# Nanobody mutations at the interface with a phage antitermination protein

The target was a phage antitermination protein from Proteus.

Target sequence: MKNISKILEEWGAWVANDPIIFCLLNKKKTIPEKIKLRKQCTHHKANIINDLMKMLMIYNKEDYQLLINYYVFGKTFIELAKYEKCSDTYIGKKLKKAEGLVEGMLIFYMKIENIKRLK

Starting nanobody (VHH), numbered sequentially along the chain: DVQLVESGGGLVQAGGSLRLSCAASGFTFEDYTMYWGRQAPGKGREWVSGIDLFEINTAYASSVKGRFTISRDNAKNTLYLQMNNLKPEDTALYYCAKGKTGLYTKLTVDNFDYWGQGTQVTVSS

Predicted structure:
Amino acid sequence: MKNISKILEEWGAWVANDPIIFCLLNKKKTIPEKIKLRKQCTHHKANIINDLMKMLMIYNKEDYQLLINYYVFGKTFIELAKYEKCSDTYIGKKLKKAEGLVEGMLIFYMKIENIKRLK
Amino acid sequence: DVQLVESGGGLVQAGGSLRLSCAASGFTFEDYTMYWGRQAPGKGREWVSGIDLFEINTAYASSVKGRFTISRDNAKNTLYLQMNNLKPEDTALYYCAKGKTGLYTKLTVDNFDYWGQGTQVTVSS
Repeated sequence: MKNISKILEEWGAWVANDPIIFCLLNKKKTIPEKIKLRKQCTHHKANIINDLMKMLMIYNKEDYQLLINYYVFGKTFIELAKYEKCSDTYIGKKLKKAEGLVEGMLIFYMKIENIKRLK
Repeated sequence: DVQLVESGGGLVQAGGSLRLSCAASGFTFEDYTMYWGRQAPGKGREWVSGIDLFEINTAYASSVKGRFTISRDNAKNTLYLQMNNLKPEDTALYYCAKGKTGLYTKLTVDNFDYWGQGTQVTVSS
């Protein structure tokens, strides 16, 4: 069974290599080469994760921004801790919580038989 | 052309194990939910197991749960079914199937889009 961290790594690489999405996120930020060189998910998988991330942006913007900064922009726990003025241990807990929220959303999303976009 | 080619079937004694493989081509394998089904002599087709495109959801028919394990290797476009502690009741033609979507839907053969010719599994007493 593939874990959510690996799914989000591949999604983050896909976002990092899409010139249109990159411009929309923030063209002044630099994305580390290690993120761009990760295995990318397919366009189809990315669209599913993008739908979940859009919902997360509306209902839990802090978790959304944390996941973007970590998986797309490659920020370290130390950098994120400075940003949020907290410990890197606390950042690790916040990241685990945000990942769990996305995992729960994905499990539910993938089990819905009558998904609107199929029609 | 969607093609699904099953292999690894054969004759095995009760309690034994087999590993089925399904080589997929003609579609983007990693984007679809994949299934195993089976058909025993004189019976209709039975849904056996499924795995979604993210490998985050797997499911099994109650008759095989705990004994069978579905897996996929998206780099090799291959679906697997590890069958342990085989019983005579598991004797059937086993086939893999491509789902109609990448979504994990209800546990029924109605969600099968394409399926292979199958590989025979025969479990003797």

All structures and outcomes described here were predicted by a structural model and have not been verified by measurement.

## CDR1 and CDR2 along the target surface

Round 1 made E30V in the binder's CDR1, and the variant ranked lower than the starting design, which remained the incumbent. E30 had rested against target T42 and formed a salt bridge with target K45. With valine, the model could not place the binder reliably. Valine is short and uncharged, so the loss of the pairing with lysine was a likely cause.

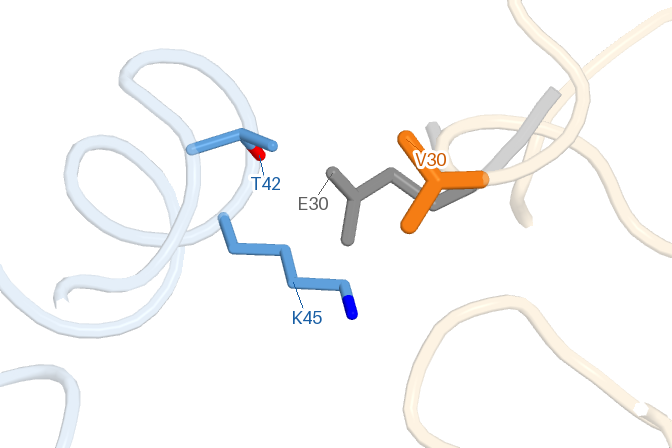
E30V is shown with target T42 and K45, with the old side chain in gray, the new one in orange and target residues in blue. Dashes in these pictures mark polar contacts in a single prediction; the text counts only contacts that most of the models share.

In round 2, the CDR2 mutations L53G and I56R were together predicted to be damaging. Binder L53 had touched target K45 and M110, with a backbone hydrogen bond to K45, while I56 had covered target L106 and I107. The variant had no dependable pose. Glycine removed a nonpolar side chain and arginine brought charge to a greasy surface, and either could have been responsible.

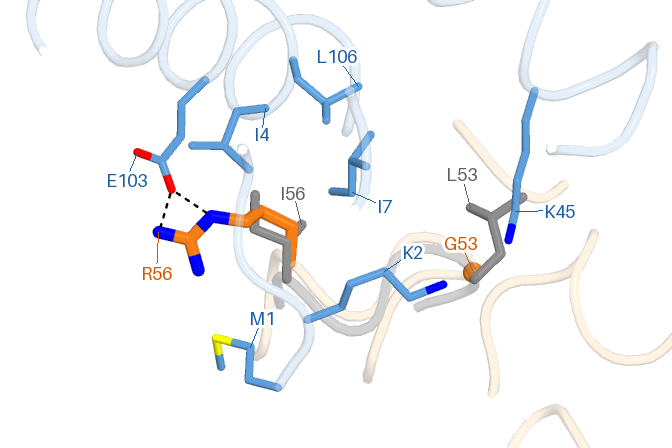
L53G and I56R are shown with target M1, K2, I4, I7, K45, E103 and L106.

Round 3 paired E30H with N57E in CDR2 and scored below the incumbent. Its placement was uncertain. Histidine, being mostly neutral, would be a poor substitute for glutamate opposite target K45. Binder N57 had only grazed target I107, M110 and K111, but an effect of the new charge there could not be excluded.

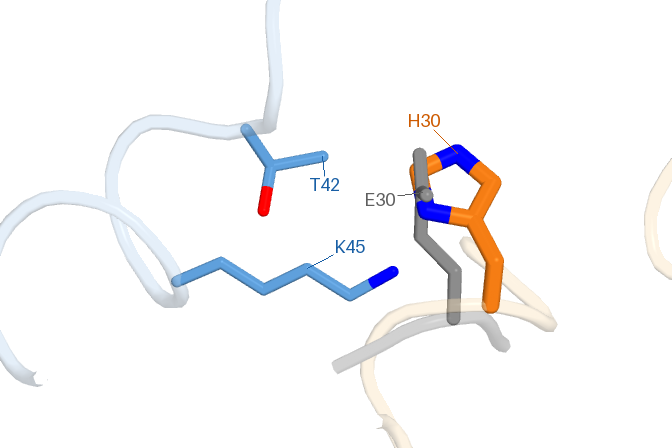
E30H is shown with target T42 and K45.

F54Q and E55V, both in CDR2, were computed to be unfavorable in round 4. Binder F54 had nestled among target I7, K45, I48, I49, L106 and M110, whereas E55 had scarcely reached target M1 and K2. No clear binding mode emerged. Polar glutamine seemed ill suited to such a hydrophobic pocket, although the two mutations were not separated.

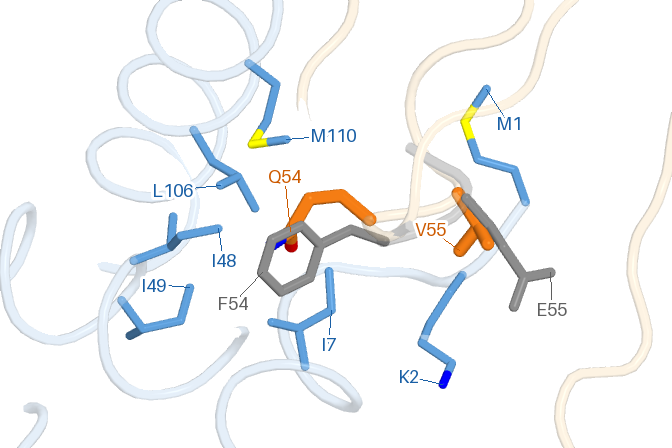
F54Q and E55V, laid onto the incumbent's pose, are shown with target M1, K2, I7, I48, I49, L106 and M110.

Round 5 tested D31Q alone in CDR1, and it ranked lower. Binder D31 had hydrogen-bonded to target T42 and lain against both T42 and H44. Glutamine can also form hydrogen bonds, yet the variant was not docked with confidence, suggesting that aspartate's shorter reach or its charge mattered.

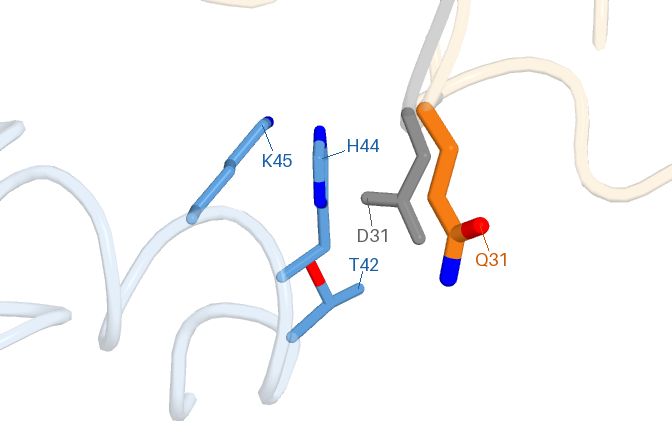
D31Q is shown with target T42, H44 and K45.

Round 6 combined E30S with K106R in CDR3, a pair predicted to be damaging. The resulting complex was too uncertain to interpret. Serine could not reproduce the salt bridge to target K45, which echoed round 1. Arginine kept the positive charge of binder K106, which had leaned on target E113, though its bulkier tip might also have carried a cost.

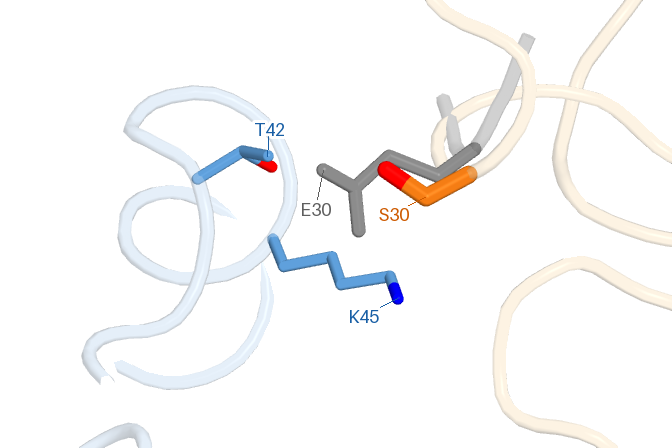
E30S is shown with target T42 and K45.

## CDR2 and CDR3 around target M110

With F54W in CDR2 and Y104D in CDR3, round 7 scored below the incumbent. The model offered no trustworthy arrangement of the chains. Tryptophan may have been too large for the pocket that F54 had filled. Binder Y104 had made a backbone-to-backbone hydrogen bond with target M110, which aspartate could in principle retain, unless it changed how the loop sat.

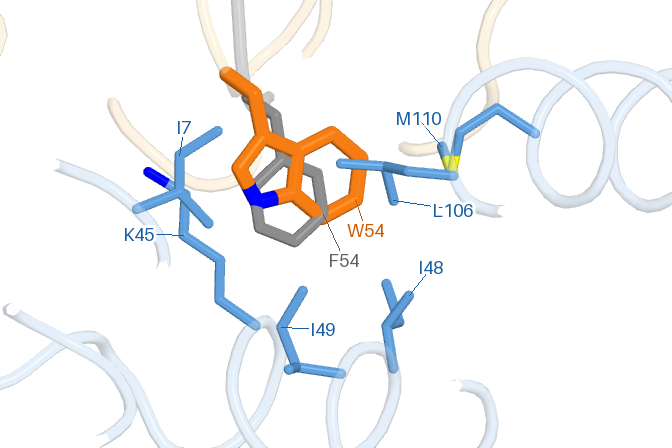
F54W is shown with target I7, K45, I48, I49, L106 and M110.

Round 8 introduced L103Y and Y104L in CDR3. The pair was predicted to be advantageous, and the variant became the incumbent. Binder L103 had contacted only target M110. Tyrosine kept that contact, reached target E113 and R117, and hydrogen-bonded to target Y109. Binder L104 gave up the backbone bond to target M110 and merely brushed target N114 and R117.

Farther away, binder E30 gained a salt bridge with target K39 and packing against target K45, while also approaching the like-charged target E10. A ring with a polar group plausibly suited position 103, but the credit belonged to the pair.

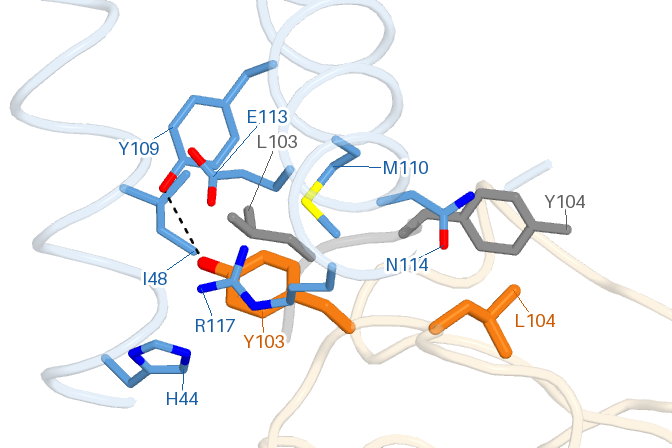
L103Y and Y104L are shown with target H44, I48, Y109, M110, E113, N114 and R117.

## The polar patch at target T42 and the neighboring helices

In round 9, E30Y with F54I ranked far lower than the new incumbent. No reliable pose was found. Tyrosine lacked the charge that had paired binder E30 with target K39 and K45. Isoleucine kept position 54 hydrophobic, but its smaller, branched shape may have filled the pocket less well than a flat ring.

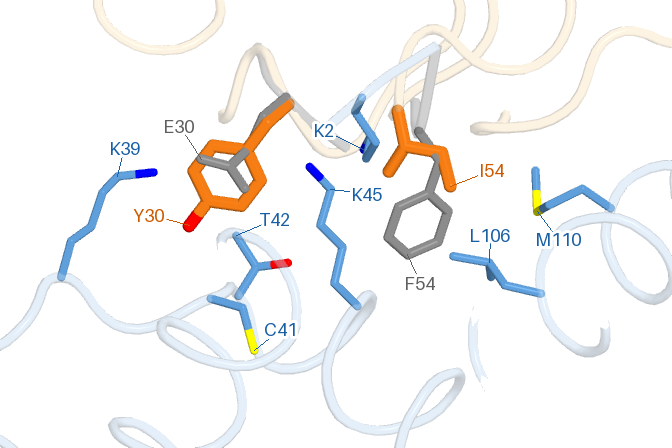
E30Y and F54I, laid onto the incumbent's pose, are shown with target K2, K39, C41, T42, K45, L106 and M110.

Round 10, I56N in CDR2 with L104F in CDR3, was computed to be unfavorable. Binder I56 had lain across target L106, I107 and M110. Asparagine kept the latter two but traded L106 for target M1. Binder F104 settled against target N114 and made a backbone hydrogen bond to it, where leucine had hardly made contact. A polar amide on the hydrophobic helix face may have cost more than that addition repaid.

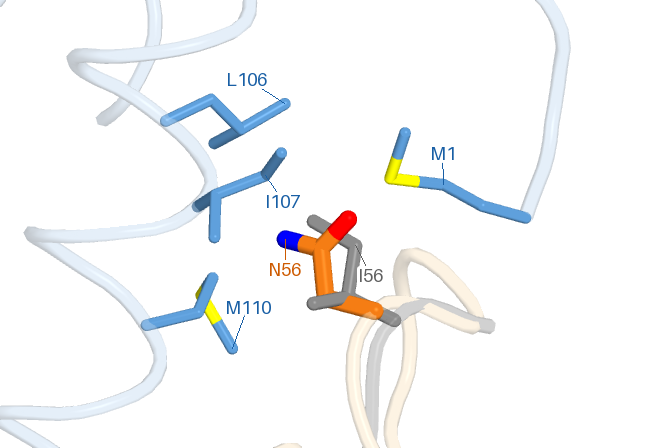
I56N is shown with target M1, L106, I107 and M110.

E30N and F54Q scored far below the incumbent in round 11. The binder's position was left unresolved. Both replacements were neutral amides, which probably offered neither the charge to pair with target K39 and K45 nor the nonpolar surface to cover target I7, I49 and L106.

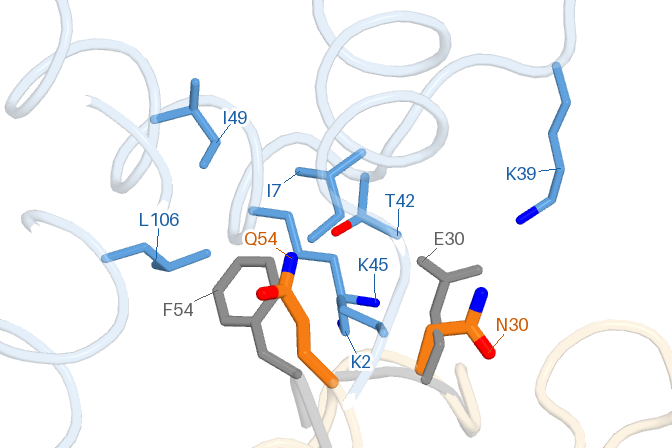
E30N and F54Q, laid onto the incumbent's pose, are shown with target K2, I7, K39, T42, K45, I49 and L106.

The single mutation of round 12, D31S, was predicted to be severely damaging. Binder D31 had still been bonded to target T42 and seated beside target H44, and the serine variant yielded no convincing complex. Since both the smaller serine and the longer glutamine fell short when tested alone, polarity by itself appeared insufficient here.

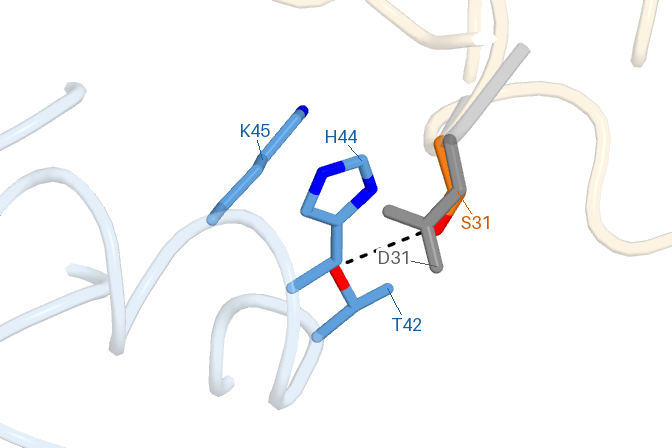
D31S is shown with target T42, H44 and K45.

Round 13 made two conservative mutations, E30D and F54L, and ranked far lower. New contacts could not be assigned with confidence. Aspartate retained the charge but had less reach toward target K39 and K45, while leucine remained nonpolar but lacked the ring. At one or both positions, geometry apparently mattered as well as chemical class.

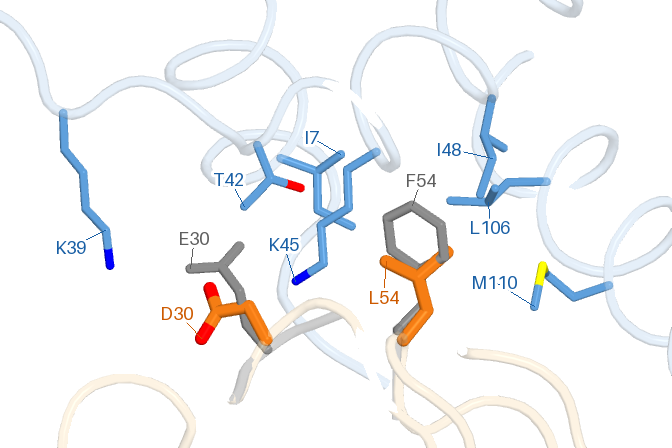
E30D and F54L are shown with target I7, K39, T42, K45, I48, L106 and M110.

D31Y and Y103F, in round 14, were computed to be strongly unfavorable. The model did not settle on a pose. Tyrosine put a bulky ring where a small acid had met target T42, and phenylalanine removed the hydroxyl that had probably linked binder Y103 to target Y109. Earlier results made position 31 a suspect without clearing position 103.

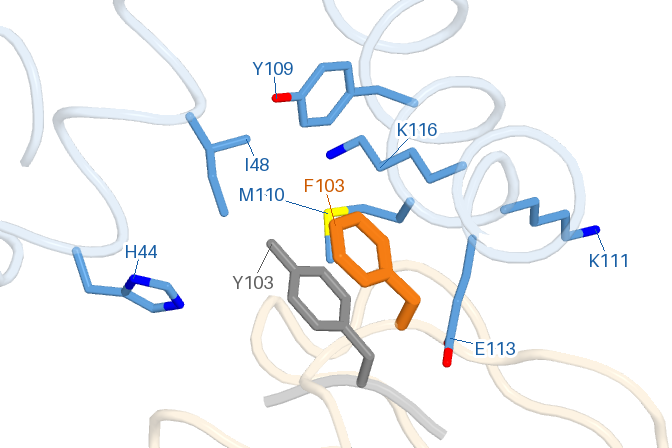
Y103F is shown with target H44, I48, Y109, M110, K111, E113 and K116.

## The surface around target H44, I48 and Y109

Round 15 brought L53M in CDR2 together with K106S in CDR3. It scored above the incumbent, and both mutations were carried forward. Binder L53 had rested on target K45 and M110. Methionine kept those contacts, added target H44 and restored the backbone hydrogen bond to target K45 seen in the starting design.

Binder S106 only skimmed target L118, which lysine had pressed against, and binder N57 lost a hydrogen bond to target K111. The longer, flexible methionine may have fitted well enough to outweigh these losses, though it was not tested alone.

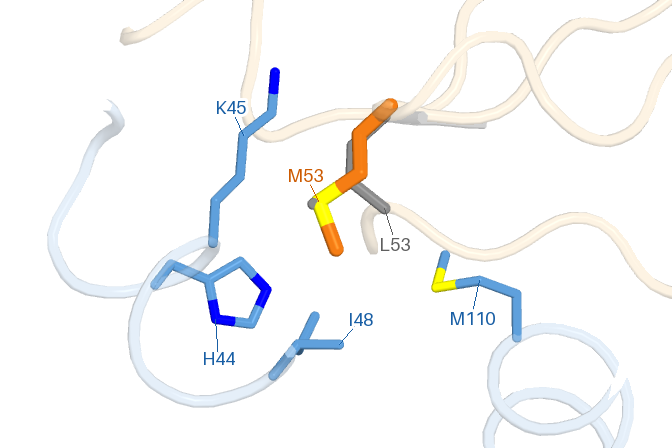
L53M is shown with target H44, K45, I48 and M110.

In round 16, D31S and M53V were predicted to be highly damaging. Binder S31 lost the hydrogen bond to target T42 and stayed only in faint contact with target H44. V53 held on to target K45, backbone bond included, but no longer reached target H44 or M110. The unmutated binder E30 also lost its salt bridges to target K39 and K45 and its packing on K45, suggesting that shortened side chains could unsettle a neighbor.

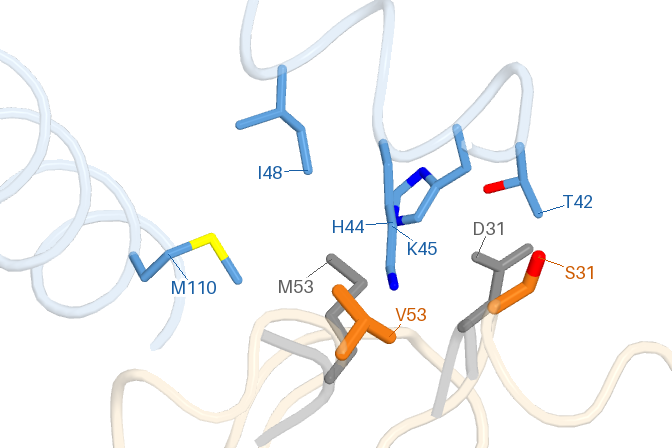
D31S and M53V are shown with target T42, H44, K45, I48 and M110.

Round 17 tested Y103H alone in CDR3, and the variant ranked higher and replaced the incumbent. Binder Y103 had by then been touching target M110, E113 and R117, without its earlier bond to target Y109. Histidine hydrogen-bonded to the backbone of target Y109 and I112 and lay against target Y109, M110 and N114. Its compact ring, with two nitrogens, probably matched the backbone groups exposed at the end of the helix.

Elsewhere, binder M53 reached target I48, binder N57 bonded to the backbone of target I107, and binder L104 exchanged a backbone bond to target N114 for one with the backbone of target M110. Binder E30 lost its salt bridge to target K39, and binder D52 its contact with target M110.

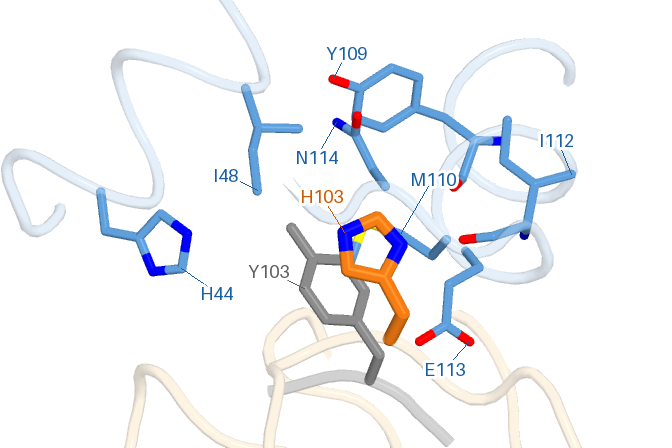
Y103H is shown with target H44, I48, Y109, M110, I112, E113 and N114.

## The interface as a whole

The best design overall came from round 17 and differed from the start by L53M, L103H, Y104L and K106S. It ranked far higher than the starting design, and its interface was predicted with confidence.

Final sequence: DVQLVESGGGLVQAGGSLRLSCAASGFTFEDYTMYWGRQAPGKGREWVSGIDMFEINTAYASSVKGRFTISRDNAKNTLYLQMNNLKPEDTALYYCAKGKTGHLTSLTVDNFDYWGQGTQVTVSS

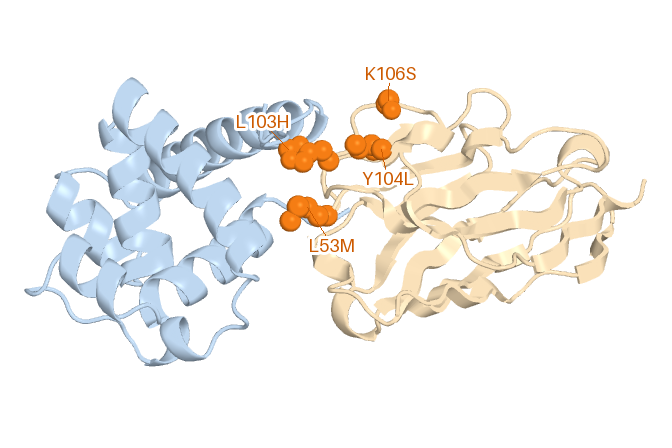
The whole final complex is shown with the target in pale blue, the binder in pale orange and the side chains that differ from the start as orange spheres.

The predictions favored an acidic CDR1, with glutamate at binder position 30 to pair with target K45 and aspartate at 31 to hydrogen-bond to target T42. In CDR2 they favored a hydrophobic cluster: phenylalanine at 54 in the pocket lined by target I7, I48, I49, L106 and M110, isoleucine at 56 over target L106 and I107, and methionine at 53 reaching target H44 and I48. In CDR3 they favored histidine at 103, a small polar ring able to bond to the target's backbone. Binder position 104 contributed through its own backbone, and the evidence for leucine there, like that for M53 and S106, came only from paired mutations.

The changes to avoid, on these predictions, were removing the charge at binder position 30 and replacing the aspartate at 31, each of which was unfavorable alone. Paired mutations also argued against shrinking position 53, placing a polar or charged side chain at 56, or giving 54 anything smaller, larger or more polar than phenylalanine.